The target is a LIM zinc-binding domain-containing protein from the blood fluke family Schistosomatidae, and the sequence used here may be just one domain of it.

Target sequence: MPFTPAKVEKCVRCDKSVYAAERMEAGGNIWHKRCFCCSKCDMLLNLNNYNQSDRVLYCKKHFQEEVLAKIPKLQSNF

The binder is a nanobody (VHH) of 121 residues.

Starting sequence: DVQLVESGGGLVQAGGSLRLSCAASGFTFSDYNMYWGRQAPGKGREWVSFISAGGNSTAYASSVKGRFTISRDNAKNTLYLQMNNLKPEDTALYYCAKDRNGGNVGKPDSWGQGTQVTVSS

Predicted structure:
Amino acid sequence: MPFTPAKVEKCVRCDKSVYAAERMEAGGNIWHKRCFCCSKCDMLLNLNNYNQSDRVLYCKKHFQEEVLAKIPKLQSNF
Amino acid sequence: DVQLVESGGGLVQAGGSLRLSCAASGFTFSDYNMYWGRQAPGKGREWVSFISAGGNSTAYASSVKGRFTISRDNAKNTLYLQMNNLKPEDTALYYCAKDRNGGNVGKPDSWGQGTQVTVSS
Repeated sequence: MPFTPAKVEKCVRCDKSVYAAERMEAGGNIWHKRCFCCSKCDMLLNLNNYNQSDRVLYCKKHFQEEVLAKIPKLQSNF
Repeated sequence: DVQLVESGGGLVQAGGSLRLSCAASGFTFSDYNMYWGRQAPGKGREWVSFISAGGNSTAYASSVKGRFTISRDNAKNTLYLQMNNLKPEDTALYYCAKDRNGGNVGKPDSWGQGTQVTVSS
């Protein structure tokens, strides 16, 4: 089979190169494992407990407060 | 091609239950926040429920909170809505919707054709 060289991917949070050992792929985006944190409290996240809106990551508490609590706007877009 | 196919609708008496399914294909289901919406006859569209890509966070319209439960099985590419204690005002065409990639919550970009739920008195 042909060899396909690895492409250099950029972390959505810090915009620096991500290599295989530190790579986290979630929500259609690439992150460093160390950058995979809540934007409000820096709680480290994983694939079971992250939440994302508009490429910004949140823990469950801050996702509720910063995103879901503003759901009345959904009616105008739905 | 994104496809969202709803099933599980039908006629049920008030107080009854139904479980809706939404089979997803053509995209990486586990990467997307998902919604249920509905449209009653002669009325506008109404969002019903939200679930995050990993299933960690959910939200409901006040009219269904405590009666409806959204869930997902990312291994089966399927979204669910468990509807309990159904009322005549729940009569509507129910459809699932896909959030856009990396998008703002509340801006879906794809919808299914829907499954009819009719609740008799």

The site on the target combines strands and loops, mainly A26 to N29 and L47 to R55, with a largely helical stretch from K60 to the terminal F78. Residues are numbered sequentially along each chain, with no antibody numbering scheme.

Every structure and outcome here reflects a computational model's view of the interface, not a laboratory measurement. Each mutant is made by editing the working design, meaning the best nanobody so far.

## Mutant 1

What happens when the starting design receives N56P in CDR2 and G102Y in CDR3?

Prediction: The pair is predicted to be neutral and is not kept. P56 still rests against target N49 but loses the hydrogen bond to its backbone. Y102 lies against target G28, N29 and R55, where glycine made little contact, and binder S30 and A53 reach target Y50. Gains and losses may cancel.

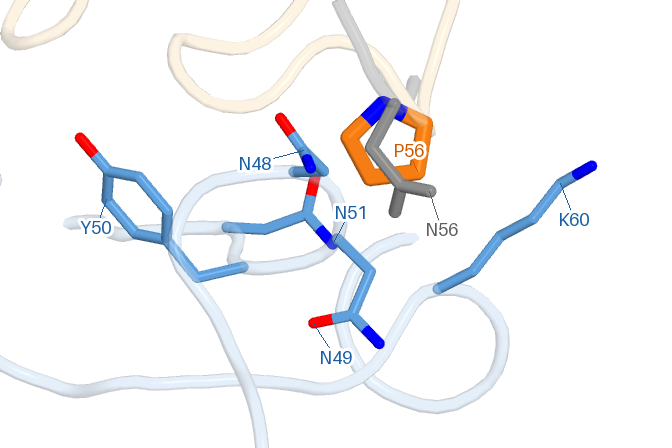
N56P near target N49, Y50 and N51, with the old side chain gray, the new one orange and target residues blue. Only one of the repeated predictions is pictured each time, with dashes for its possible hydrogen bonds; a bond that most other predictions lack is treated as absent in the text.

## Mutant 2

How do F50Y in CDR2 and G106T in CDR3 affect binding?

Prediction: The mutant is predicted to bind more weakly and is dropped. Binder F50 had packed against target F63 and L68, while G106 grazed target L74 and N77. The mutant cannot be placed reliably, so its contacts are unknown. A hydroxyl may suit that oily patch poorly, but either edit could be responsible.

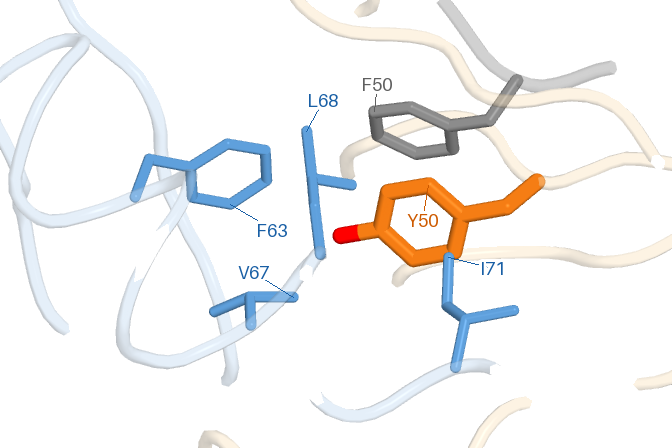
F50Y with target F63, V67, L68 and I71.

## Mutant 3

What does N104S do in CDR3?

Prediction: It is predicted to strengthen binding and joins the working design. Asparagine only brushed target S53 and D54. Serine hydrogen-bonds to D54 through both backbone and side chain, and the backbone of binder N56 gains a bond to target K60. The shorter side chain may let the loop settle closer.

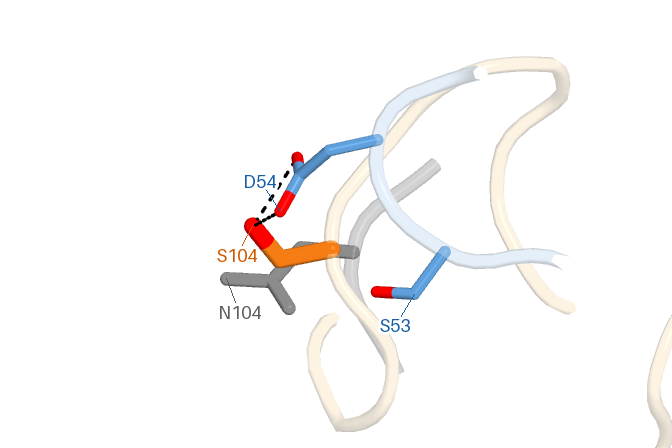
N104S beside target S53 and D54.

## Mutant 4

How does G54Q in CDR2 fare together with N101P in CDR3?

Prediction: The mutant is superior by the score, and both edits are carried forward. Binder G54 hardly reached target L47, whereas Q54 packs against target Y50. P101 gives up faint contact with target G27 to N29. Elsewhere, binder N56 bonds to the backbone of target Y50, while the recently gained backbone bonds of binder N56 and S104 disappear. Added packing or a stiffer CDR3 could explain the gain, but neither edit is tested alone.

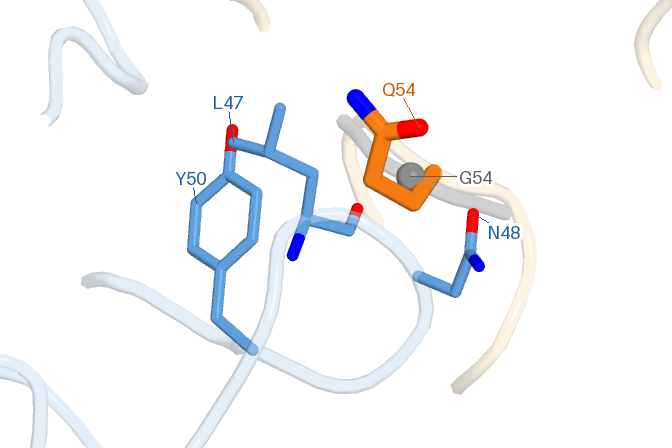
G54Q with target L47, N48 and Y50.

## Mutant 5

What follows from V105T in CDR3?

Prediction: It is predicted to weaken binding greatly, so valine stays. Binder V105 nestles against target S53, F63, V67 and I71. Threonine, similar in shape but with a hydroxyl replacing a methyl, adds a hydrogen bond to S53 and loses the packing on S53 and F63. Nonpolar contact appears to be worth more here than the extra bond.

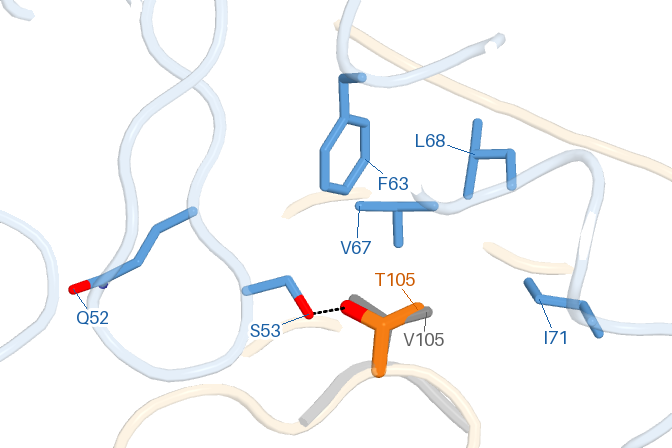
V105T among target S53, F63, V67 and I71.

## Mutant 6

What is the effect of F50E in CDR2 with K107A in CDR3?

Prediction: The pair is predicted to be strongly deleterious and is discarded. No dependable model of the complex emerges. Binder F50 had covered target F63, L68 and I71, while K107 only skimmed target N77. A charge in that hydrophobic patch is the likelier cause, although the edits are not separated.

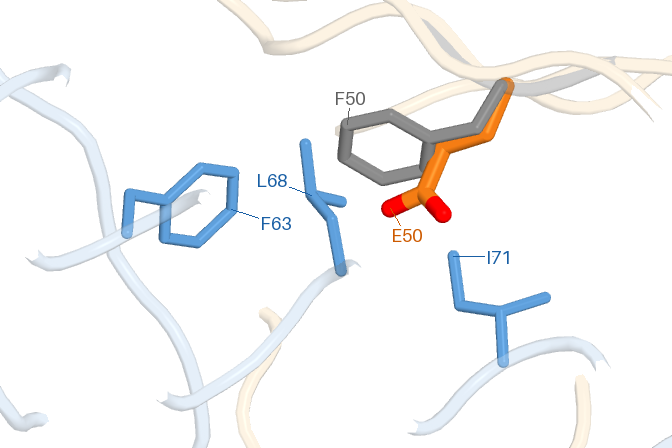
F50E, laid onto the earlier design's pose, with target F63, L68 and I71.

## Mutant 7

Does Y32S in CDR1 change binding?

Prediction: The mutant is predicted to bind more tightly and becomes the working design. Neither tyrosine nor serine touches the target consistently. A backbone hydrogen bond appears between binder G102 and target R55, so the effect may be indirect, but the contacts at position 32 do not explain it.

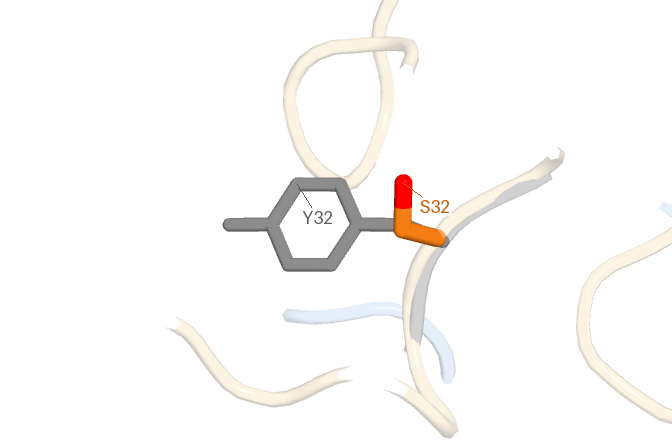
Y32S, with no target residue close enough to be drawn.

## Mutant 8

What comes of pairing Q54S in CDR2 with P108V in CDR3?

Prediction: The mutant is about level by the score and is not adopted. Binder S54 touches target N48, N49 and Y50 and bonds to the Y50 backbone, while V108 meets target F78 as proline did. Binder W47 and F50 both lose target I71, so the changes may amount to an even trade.

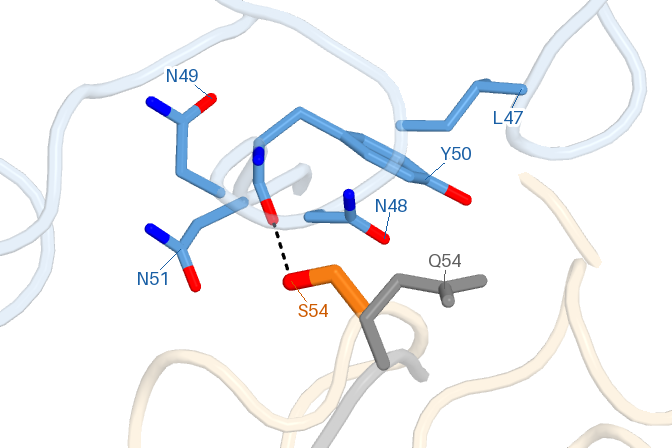
Q54S with target N48, N49 and Y50.

## Mutant 9

How do the neighbouring CDR3 edits K107E and P108L fare?

Prediction: They are predicted to weaken binding sharply and are rejected. Binder L108 still contacts target F78, and E107 loses lysine's marginal touch on target N77. Binder W47 exchanges packing on target P72 for Q75, and N56 loses its bond to target N51. These modest shifts hardly account for so large a drop. Charge reversal or the loss of proline's rigidity may contribute.

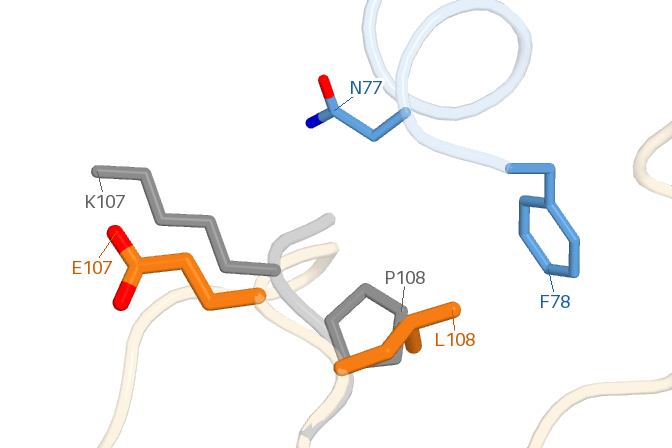
P108L and K107E near target N77 and F78.

## Mutant 10

What does S52M do in CDR2?

Prediction: The mutant is far inferior by the score, and serine remains. Binder S52 made only glancing contact with target N51 and F63, whereas methionine presses on target Y50, N51, Q52 and F63. Meanwhile, binder D31 and N33 lose their bonds to the backbone of target G27 and Q52. The added bulk may wedge CDR1 away.

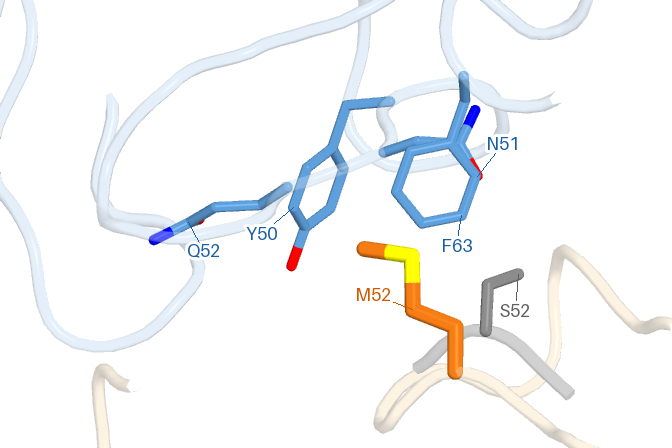
S52M with target Y50, N51, Q52 and F63.

## Mutant 11

What results from S57A in CDR2 plus S104R in CDR3?

Prediction: The mutant is predicted to bind more weakly and is set aside. Binder A57 keeps contact with target F63 but lacks the hydroxyl that bonded to target N51, and binder N56 also lets go of N51. R104 forms a salt bridge with target D54, which serine now only brushes. The lost bonds may outweigh the bridge, though neither edit is isolated.

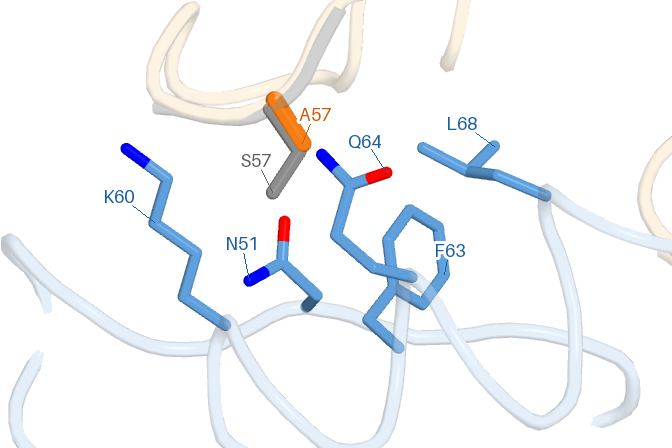
S57A near target N51, K60 and F63.

## Mutant 12

How does S104T in CDR3 compare with the working design?

Prediction: It is predicted to be neutral, so serine is retained. Both residues sit at the fringe of target S53 and D54, and the extra methyl seems neither to obstruct nor to add anything.

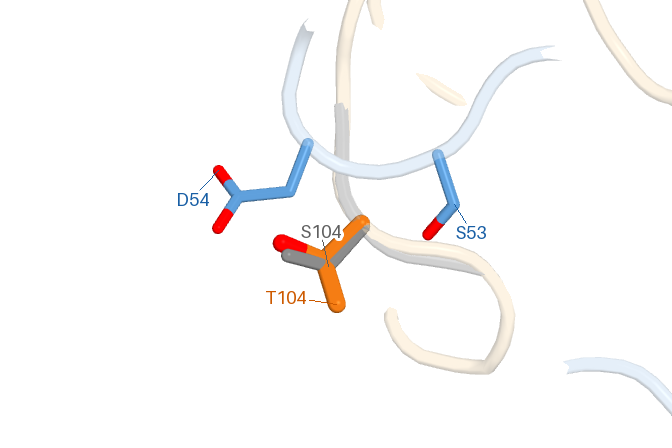
S104T beside target S53 and D54.

## Mutant 13

What happens with F50L in CDR2?

Prediction: The edit is predicted to be deleterious and is not kept. Phenylalanine spans target F63, L68 and I71, but leucine reaches only L68. Hydrophobic character alone seems insufficient, and the breadth of the ring probably matters.

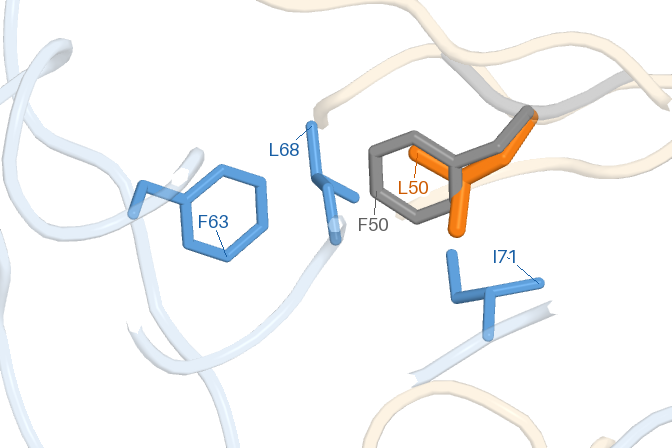
F50L with target F63, L68 and I71.

## Mutant 14

How does binding respond to S57L in CDR2?

Prediction: The mutant is predicted to bind much more weakly and is dropped. Leucine lies against target K60, F63 and Q64 but cannot replace serine's hydrogen bond to target N51. Neighbouring binder N56 also loses its hold on target N49 and N51. As with alanine at this position, disrupted polar contacts are a plausible cause, perhaps worsened here by bulk.

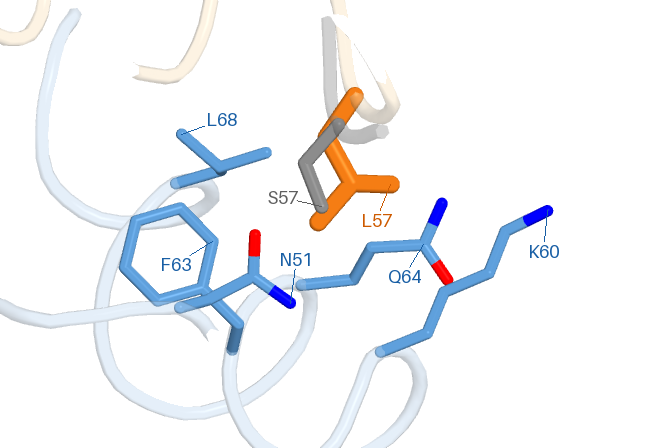
S57L among target N51, K60, F63 and Q64.

## Mutant 15

What is the effect of N56I in CDR2?

Prediction: Predicted binding is about unchanged, and asparagine stays. Isoleucine forfeits the side-chain hydrogen bonds to target N49 and N51, but it packs against both, and its backbone bonds to target K60. These contacts may compensate.

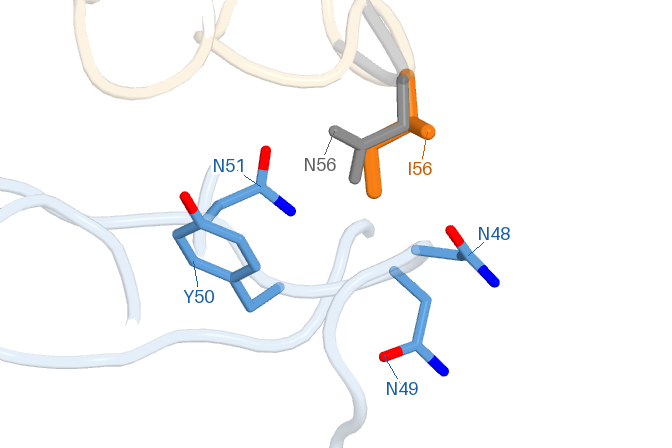
N56I with target N48, N49, Y50 and N51.

## Mutant 16

What do A59T in CDR2 and V105A in CDR3 do together?

Prediction: They are predicted to be strongly deleterious, and neither is kept. Binder T59 touches target L68 as alanine did. A105 retains the backbone bond to target S53 but loses valine's packing on target S53, F63, V67 and I71. That loss is the likelier cause given V105T, although A59T may share responsibility.

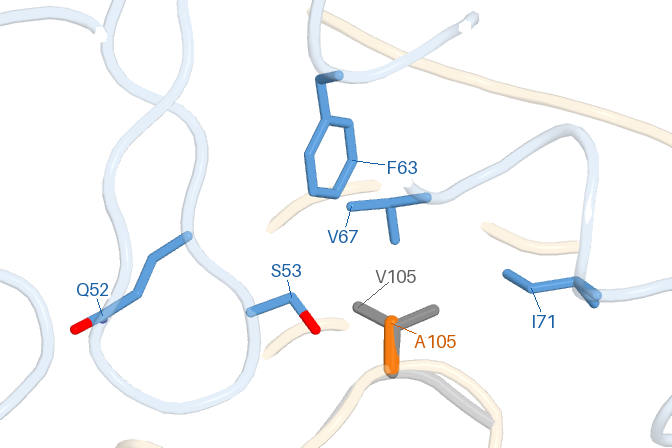
V105A with target S53, F63, V67 and I71.

## Mutant 17

How does N56S in CDR2 fare?

Prediction: The mutant is comparable by the score, leaving the working design as it is. Serine keeps the contact with target N49 and the bond to target N51, losing only the bond to the N49 backbone, which appears dispensable.

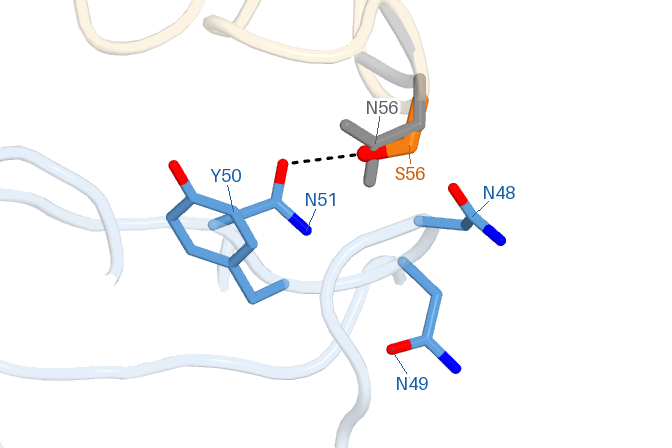
N56S near target N49, Y50 and N51.

## Mutant 18

What follows from Y35I in CDR1?

Prediction: It is predicted to weaken binding and is not adopted. Isoleucine touches target F78 as tyrosine did, and binder Y95 gains contact there. However, binder R45 stops packing against F78, and the backbones of binder W47 and G106 lose their bonds to target Q75 and N77. Tyrosine may help position the target's C-terminal end.

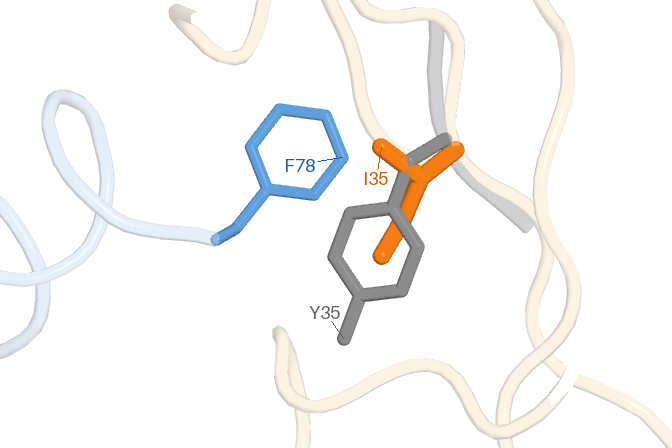
Y35I beside target F78.

## The final design

The best design overall comes from mutant 7 and carries Y32S, G54Q, N101P and N104S. It is predicted to bind far more tightly than the starting design, and its interface is modelled with confidence.

Final sequence: DVQLVESGGGLVQAGGSLRLSCAASGFTFSDSNMYWGRQAPGKGREWVSFISAQGNSTAYASSVKGRFTISRDNAKNTLYLQMNNLKPEDTALYYCAKDRPGGSVGKPDSWGQGTQVTVSS

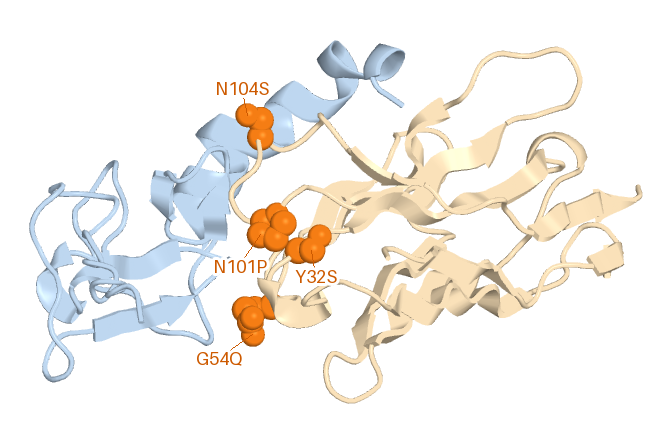
The whole final complex, with the target pale blue, the binder pale orange and the side chains that differ from the start as orange spheres.

## What this target wants

The predictions favor a hydrophobic core over target F63, V67, L68 and I71, with phenylalanine at binder position 50 and valine at 105. Beside it, binder Y35, R45, W47 and P108 gather around target F78, and tyrosine is preferred to isoleucine at 35.

Near target N51, they favor small polar side chains, with serine at binder positions 52 and 57. Binder D31 and N33 bond to the target's backbone, while the CDR3 backbone bonds along target S53 to R55. Serine or threonine suits binder position 104, serine is preferred to tyrosine at 32, and Q54 with P101 is favored as a pair. Position 56 tolerates varied side chains.

The predictions argue against shrinking binder F50 or V105 or making them polar, against bulk at 52 or 57, and against combining K107E with P108L. An added contact is a poor bargain in these models when it displaces core packing or the hydrogen bonds around it.